Nanobody design against a CooT family nickel-binding protein

The target was a CooT family nickel-binding protein from a Candidatus Lokiarchaeota archaeon.

Target sequence: MCEFTVKDLSDGSQLGEEIVVMSYTDEKSLLLKDILGVAQKMDSALIYDVDTLDQTCKLIQHPLINPFLTLVEKLSKNEVKTSDIEIVQEKLEEIKKSLE

Starting nanobody, numbered sequentially: QVQLVETGGGLVQAGGSLRLSCAASGSTSSIYRVGWFRQAPGKEREFVATIFLSNDRAYYADSVKGRFTISRDNGKNMVYLQMHSLKPEDTAIYYCAALVRPSILTYTRFQYWGQGTQVTVSS

Backbone model:
Amino acid sequence: MCEFTVKDLSDGSQLGEEIVVMSYTDEKSLLLKDILGVAQKMDSALIYDVDTLDQTCKLIQHPLINPFLTLVEKLSKNEVKTSDIEIVQEKLEEIKKSLE
Amino acid sequence: QVQLVETGGGLVQAGGSLRLSCAASGSTSSIYRVGWFRQAPGKEREFVATIFLSNDRAYYADSVKGRFTISRDNGKNMVYLQMHSLKPEDTAIYYCAALVRPSILTYTRFQYWGQGTQVTVSS
Repeated sequence: MCEFTVKDLSDGSQLGEEIVVMSYTDEKSLLLKDILGVAQKMDSALIYDVDTLDQTCKLIQHPLINPFLTLVEKLSKNEVKTSDIEIVQEKLEEIKKSLE
Repeated sequence: QVQLVETGGGLVQAGGSLRLSCAASGSTSSIYRVGWFRQAPGKEREFVATIFLSNDRAYYADSVKGRFTISRDNGKNMVYLQMHSLKPEDTAIYYCAALVRPSILTYTRFQYWGQGTQVTVSS
């Protein structure tokens, strides 16, 4: 069975082990299921790298990811609303204020 | 603010055991995740073990699996790293780190770090 160790990209810390399913929910949380069928959800997580030789998967987490993925999915389906854009804008403003 | 203090380091023979302790104080109810990292001289700091405080799930670096166990004591704001079958390559300064509410800039980074405790494993 091909299972993955899931790690944080920034510090290498392990977020999951023996993971056999990785999928996004309708709400854009990343669902991880292990070989025993135990599931966990990772909010605002982006799959950054999958290496089948090392059996590792690296994730980035940031509050911008969920609203961004939602926006991009809706753009690709021509279903975008102004509110989807405004959510992303709000997160960008928070980031900008944090740099001041 | 969270303060972390590591204790339990020392000199031990190869094959021996040590238990490191991480005492947390301050705004500890906000801590979501605790990790142990280590840094040998001339090397980059590397992940050792982590525990999620919501469900006690623990994860380990491959180099320590089966030899190290992370655990915690809710009532005393203590996290432990039990180390068995120690090897000379485990020699390093060990740091306890805490992840609290993520900031918008550093969401995935541990924000609070202890001063470290030296572990030396002699052959």

All structures and binding outcomes here are computed predictions, untested by experiment.

The first variant changed the binder's Tyr59 to Asn in CDR2 and Tyr107 to Trp in CDR3. The starting design had no reliable placement on the target, so neither tyrosine had known contacts. With these replacements, predicted affinity slipped. The placement stayed uncertain, leaving no contacts to explain the loss.

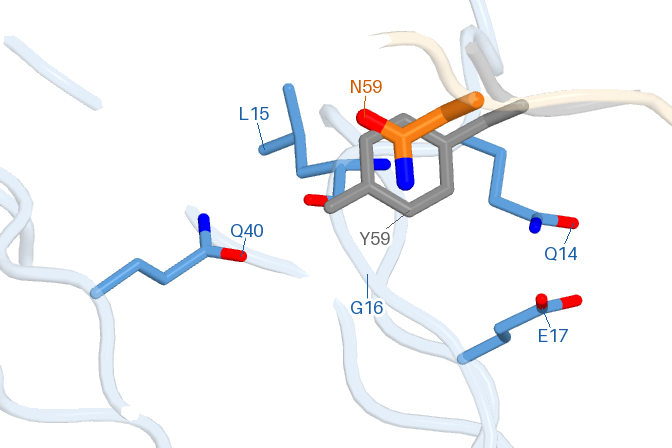
Tyr59 to Asn near the target's Gln14 to Glu17 and Gln40, with the old side chain gray, the new one orange and target residues blue. These views use one predicted model apiece and draw its polar contacts as dashes; the text counts only contacts that most of the models share.

Next the binder's Arg57, in CDR2 and likewise without known partners, became Tyr. The model rated this an affinity-reducing change. It traded a positive charge for an aromatic ring, but with the pose still unresolved, no cause could be assigned.

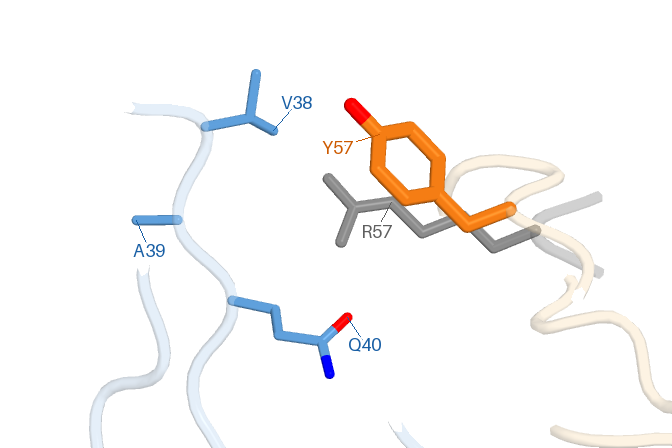
Arg57 to Tyr, with the target's Val38, Ala39 and Gln40.

Ile104 to Asn made a hydrophobic CDR3 position polar, again with no established contacts to start from. The predicted stability of the complex was about unchanged. No dependable pose emerged, and the starting design remained the current lead.

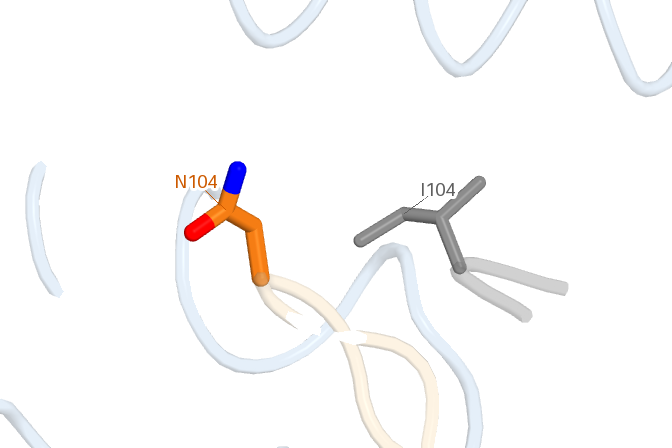
Ile104 to Asn, with the old binder laid onto the new pose and no target residue close enough to draw.

Tyr107 to Gln and Phe110 to Trp altered two CDR3 aromatics whose partners were unknown. Where both replacements were made, modelled affinity fell. The binder still lacked a credible position, and the two effects could not be separated.

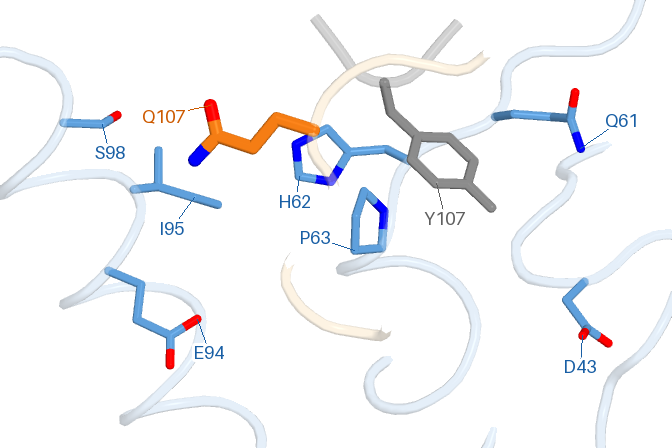
Tyr107 to Gln, with the target's Asp43, Gln61 to Pro63, Glu94, Ile95 and Ser98.

The binder's Tyr107, still without defined contacts, was then changed alone to His. This was predicted to be an affinity-reducing replacement. Every variant that removed this tyrosine had now fared worse, although the uncertain poses offered no reason.

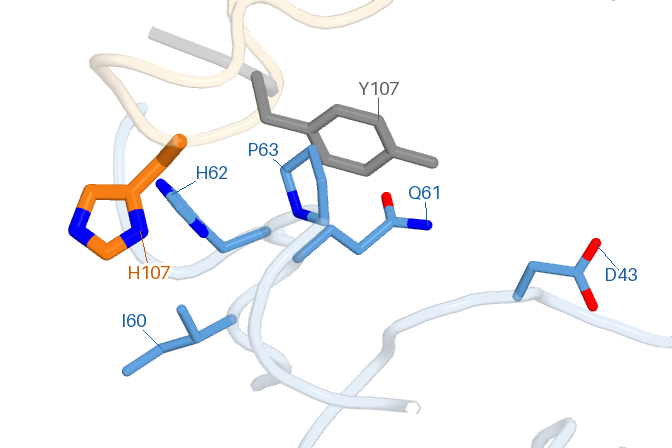
Tyr107 to His, with the target's Asp43 and Ile60 to Pro63.

Thr50 to Asn changed a CDR2 residue that also had no assignable contacts. The outcome was a large predicted stabilization of the complex, and this variant became the current lead. The binder now had a defined pose, in which Asn50 hydrogen-bonded to the backbone of the target's Gln14. The amide probably reached a backbone group that the shorter, branched threonine could not, helping to anchor the binder on this loop.

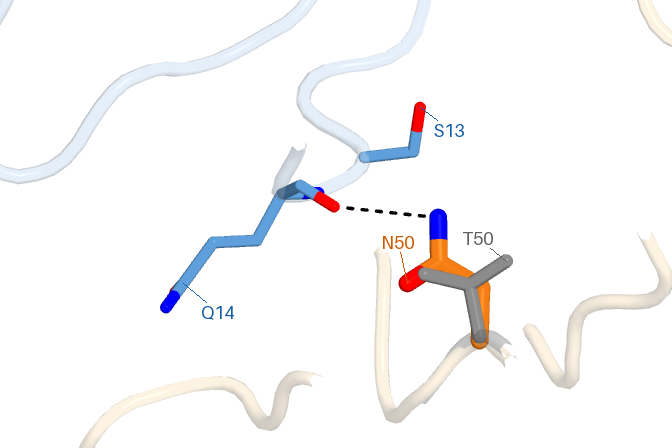
Thr50 to Asn, with the target's Ser13 and Gln14.

In CDR3, Phe110, which rested against the target's Asp11, was replaced with Lys. Computed affinity climbed, and Lys110 was carried forward. The lysine made no lasting contact itself, but the pose shifted. The binder's Arg33 gained salt bridges to the target's Asp8 and Asp11, and its Tyr32 gained a hydrogen bond to Gln61, while its Ile104 left the target's His62 and Pro63. Removing the ring plausibly opened the acidic patch to Arg33, and a positive charge may also have suited that neighborhood.

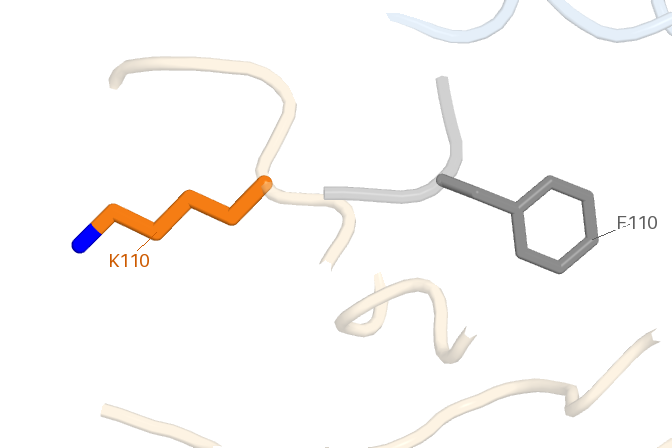
Phe110 to Lys, with the old binder laid onto the new pose and no target residue close enough to draw.

Arg101, a CDR3 residue with no persistent target contact, became Lys. In the modelled complex this was an affinity-neutral change, and it was not kept. Lys101 did form a salt bridge with the target's Asp43, but exposed charge pairs often gain little over their interactions with water, which may have applied here.

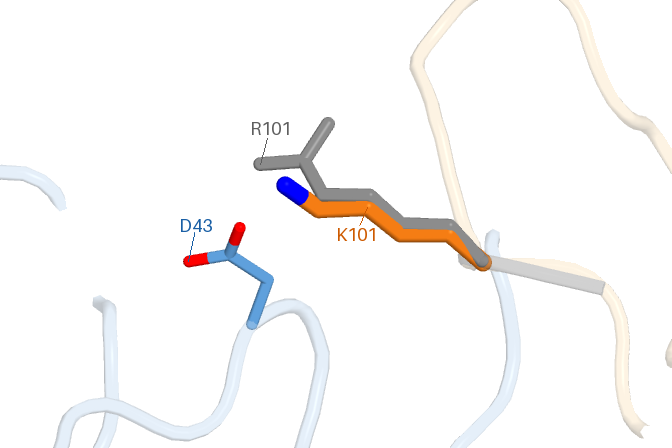
Arg101 to Lys, with the target's Asp43.

Thr106 to Val altered a CDR3 residue whose backbone hydrogen-bonded to the target's Lys91. The replacement left predicted stability essentially as it was, so the current lead stood. The similarly shaped valine kept that bond and also leaned on the target's Pro63, an addition apparently too minor to matter.

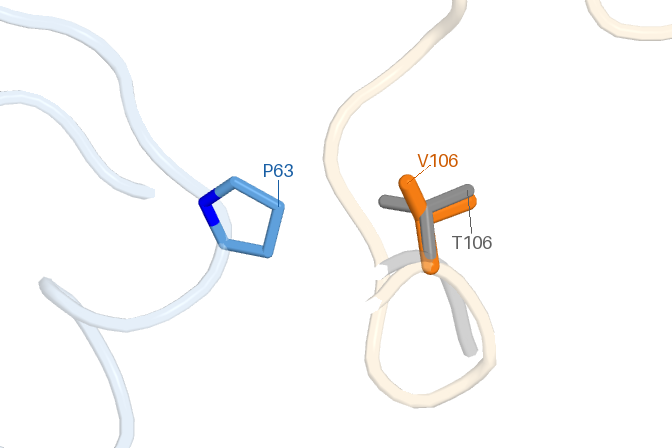
Thr106 to Val, with the target's Pro63.

The binder's Asn50, bonded to the backbone of the target's Gln14, was next changed to His. With histidine there, predicted affinity dropped sharply. The hydrogen bond survived, but the binder's Arg33 and Phe52 lost their packing against the target's Leu15, and its Phe47 came off Gly12. New contacts from the binder's Tyr59 and Tyr107 did not compensate. The bulkier ring probably disturbed the close fit around this loop, suggesting that size mattered as well as hydrogen bonding.

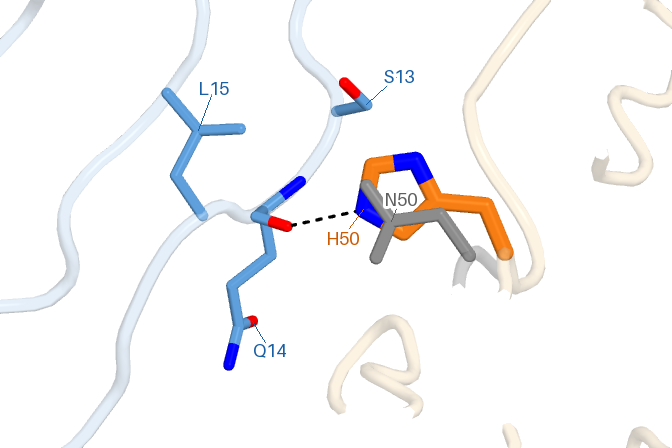
Asn50 to His, with the target's Ser13, Gln14 and Leu15.

Leu53 to Trp and Tyr59 to Phe were combined in CDR2. Leu53 had no regular partner, whereas Tyr59 lay along the target's Gln14 to Glu17 and hydrogen-bonded to Gln40. The pair was computed to be affinity-reducing. Trp53 found no partner either, and Phe59 kept the packing but lost the bond. The binder's Arg57 also lost its bond to Gln40, and CDR3 exchanged backbone bonds to the target's Lys91 for one to His62. The missing hydroxyl was a plausible cause, though Trp53 could have contributed.

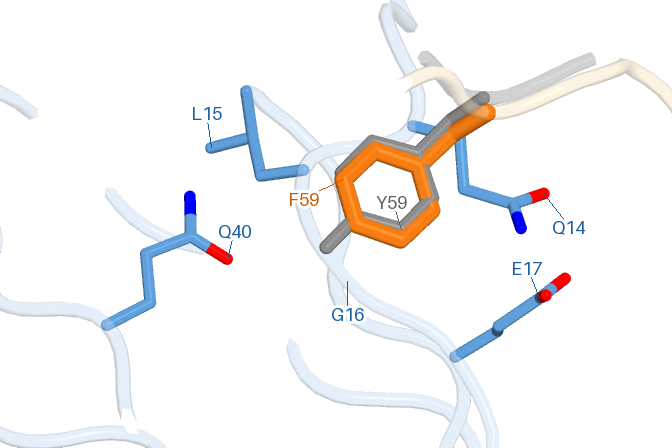
Tyr59 to Phe, with the target's Gln14 to Glu17 and Gln40.

The binder's Ile104, which engaged the target's Lys91 through its own backbone, became Thr. The modelled complex was about as stable as before, and the replacement was not adopted. Thr104 kept the bond, although neighboring Thr106 lost its own to Lys91. As with Asn earlier, side-chain identity here seemed to matter little.

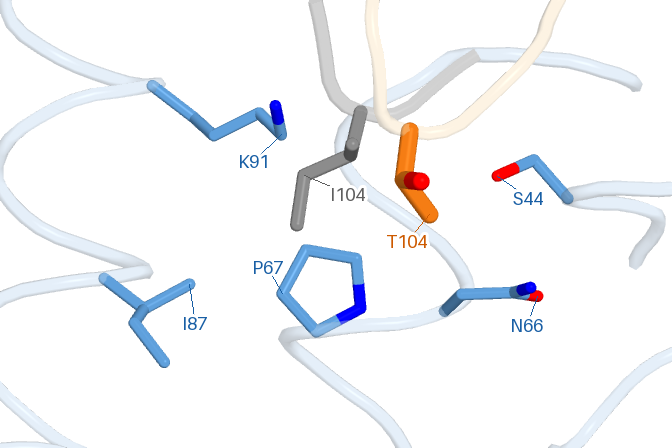
Ile104 to Thr, with the target's Ser44, Asn66, Pro67, Ile87 and Lys91.

Leu99 to Ile and Leu105 to Met came together in CDR3. Leu99 only grazed the target's Gln61, and Leu105 had no consistent contact. Where both were made, predicted affinity rose, and the variant became the current lead. Ile99 brushed the target's Asp11, and Met105 settled against Pro63. The backbone bonds from the binder's Ile104 and Thr106 to Lys91 disappeared, as did a salt bridge from its Arg109 to Asp8. Flexible methionine may have fitted the proline ring well enough to outweigh those losses, but neither replacement was tested alone.

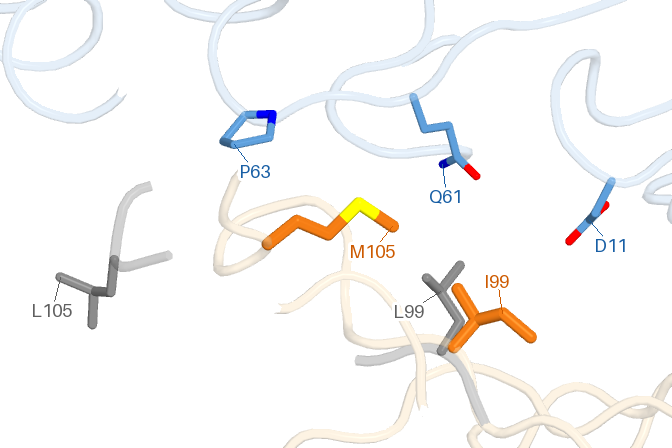
Leu105 to Met and Leu99 to Ile, with the target's Asp11, Gln61 and Pro63 and the old binder laid onto the new pose.

Met105 to Leu and Lys110 to Phe restored two starting residues. The methionine had been against the target's Pro63, while the lysine had no stable partner. For the modelled complex, this combination was affinity-reducing. Leu105 met the target's Ser98, Phe110 returned to Asp11, and the pose shifted. The binder's Ile104 regained His62 and Pro63, but its Arg33 salt bridges and the Tyr32 bond to Gln61 were lost. This mirrored the earlier shift and suggested a role for Phe110, without excluding Leu105.

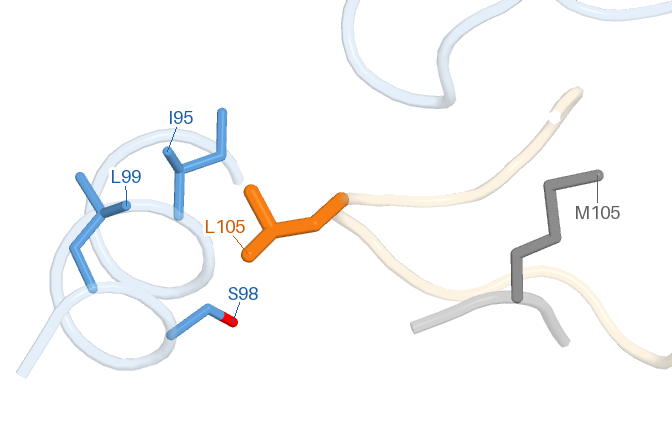
Met105 to Leu, with the target's Ile95, Ser98 and Leu99 and the old binder laid onto the new pose.

Another variant paired Tyr59 to Phe with Lys110 to Phe, changing the tyrosine that lined the target's Gln14 to Glu17 and bonded to Gln40, along with the partnerless lysine. The outcome was a large predicted destabilization. Phe59 retained its packing without the bond, and Phe110 sat on the target's Asp11. The pose shifted again, bringing the binder's Ile104 to His62, Pro63 and Glu94 while Arg33 lost its salt bridges and Tyr32 its hydrogen bond. Losing polar anchors in two places probably compounded the damage.

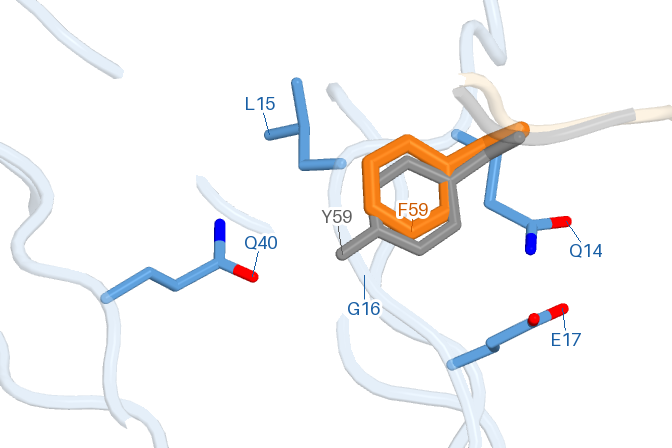
Tyr59 to Phe, with the target's Gln14 to Glu17 and Gln40.

Thr108 to Gly was also tried with Lys110 to Phe, and neither outgoing CDR3 residue held a sustained target contact. With both replacements, expected affinity declined. Gly108 lightly touched the target's Asp8 and Gln61, and Phe110 lay against Asp11 and Ser13. The binder's Ile104 again moved onto His62 and Pro63, with the same losses at Arg33 and Tyr32. That this shift recurred with different accompanying replacements pointed to Phe110, while glycine's own effect remained unknown.

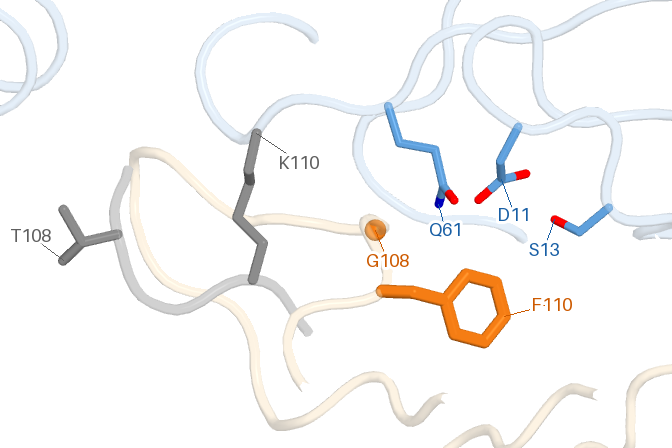
Lys110 to Phe and Thr108 to Gly, with the target's Asp11, Ser13 and Gln61 and the old binder laid onto the new pose.

The best design overall carried Thr50 to Asn, Leu99 to Ile, Leu105 to Met and Phe110 to Lys. It had a confidently modelled interface and was predicted to bind far better than the start.

Final sequence: QVQLVETGGGLVQAGGSLRLSCAASGSTSSIYRVGWFRQAPGKEREFVANIFLSNDRAYYADSVKGRFTISRDNGKNMVYLQMHSLKPEDTAIYYCAAIVRPSIMTYTRKQYWGQGTQVTVSS

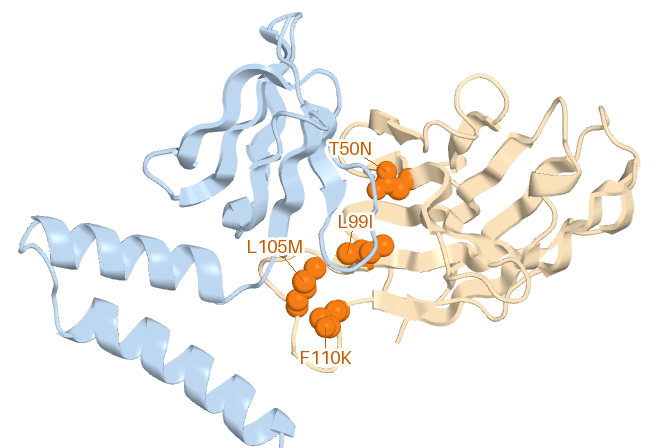
The whole final complex, with the target pale blue, the binder pale orange and side chains that differ from the start as orange spheres.

The predictions favored a close fit along the target's loop from Asp11 to Glu17. Binder position 50 was best served by a compact amide bonding to the Gln14 backbone. Aromatic side chains surrounded the loop, with the binder's Phe37 on Asp11, Phe47 on Gly12 to Gln14, Phe52 on Leu15 and nearby Met42, and Tyr59 along Gln14 to Glu17, its hydroxyl reaching Gln40. Positive side chains met the target's acidic ones: Arg33 paired with Asp8 and Asp11 while also contacting Ser13 and Leu15, and framework Lys65 paired with Glu17. The binder's Tyr32 and Pro102 engaged the target's Gln61, and Met105 supplied a nonpolar contact to Pro63. Many of these positions were never varied, so their importance was inferred from the structure.

The predictions argued against a bulky ring at binder position 50, against Phe in place of Lys at 110 and, less conclusively, against removing the Tyr59 hydroxyl. Conservative replacements at 101, 104 and 106 made little difference even when they added a contact, so the models favored protecting the fit around the target's loop and the Arg33 salt bridges over adding contacts elsewhere.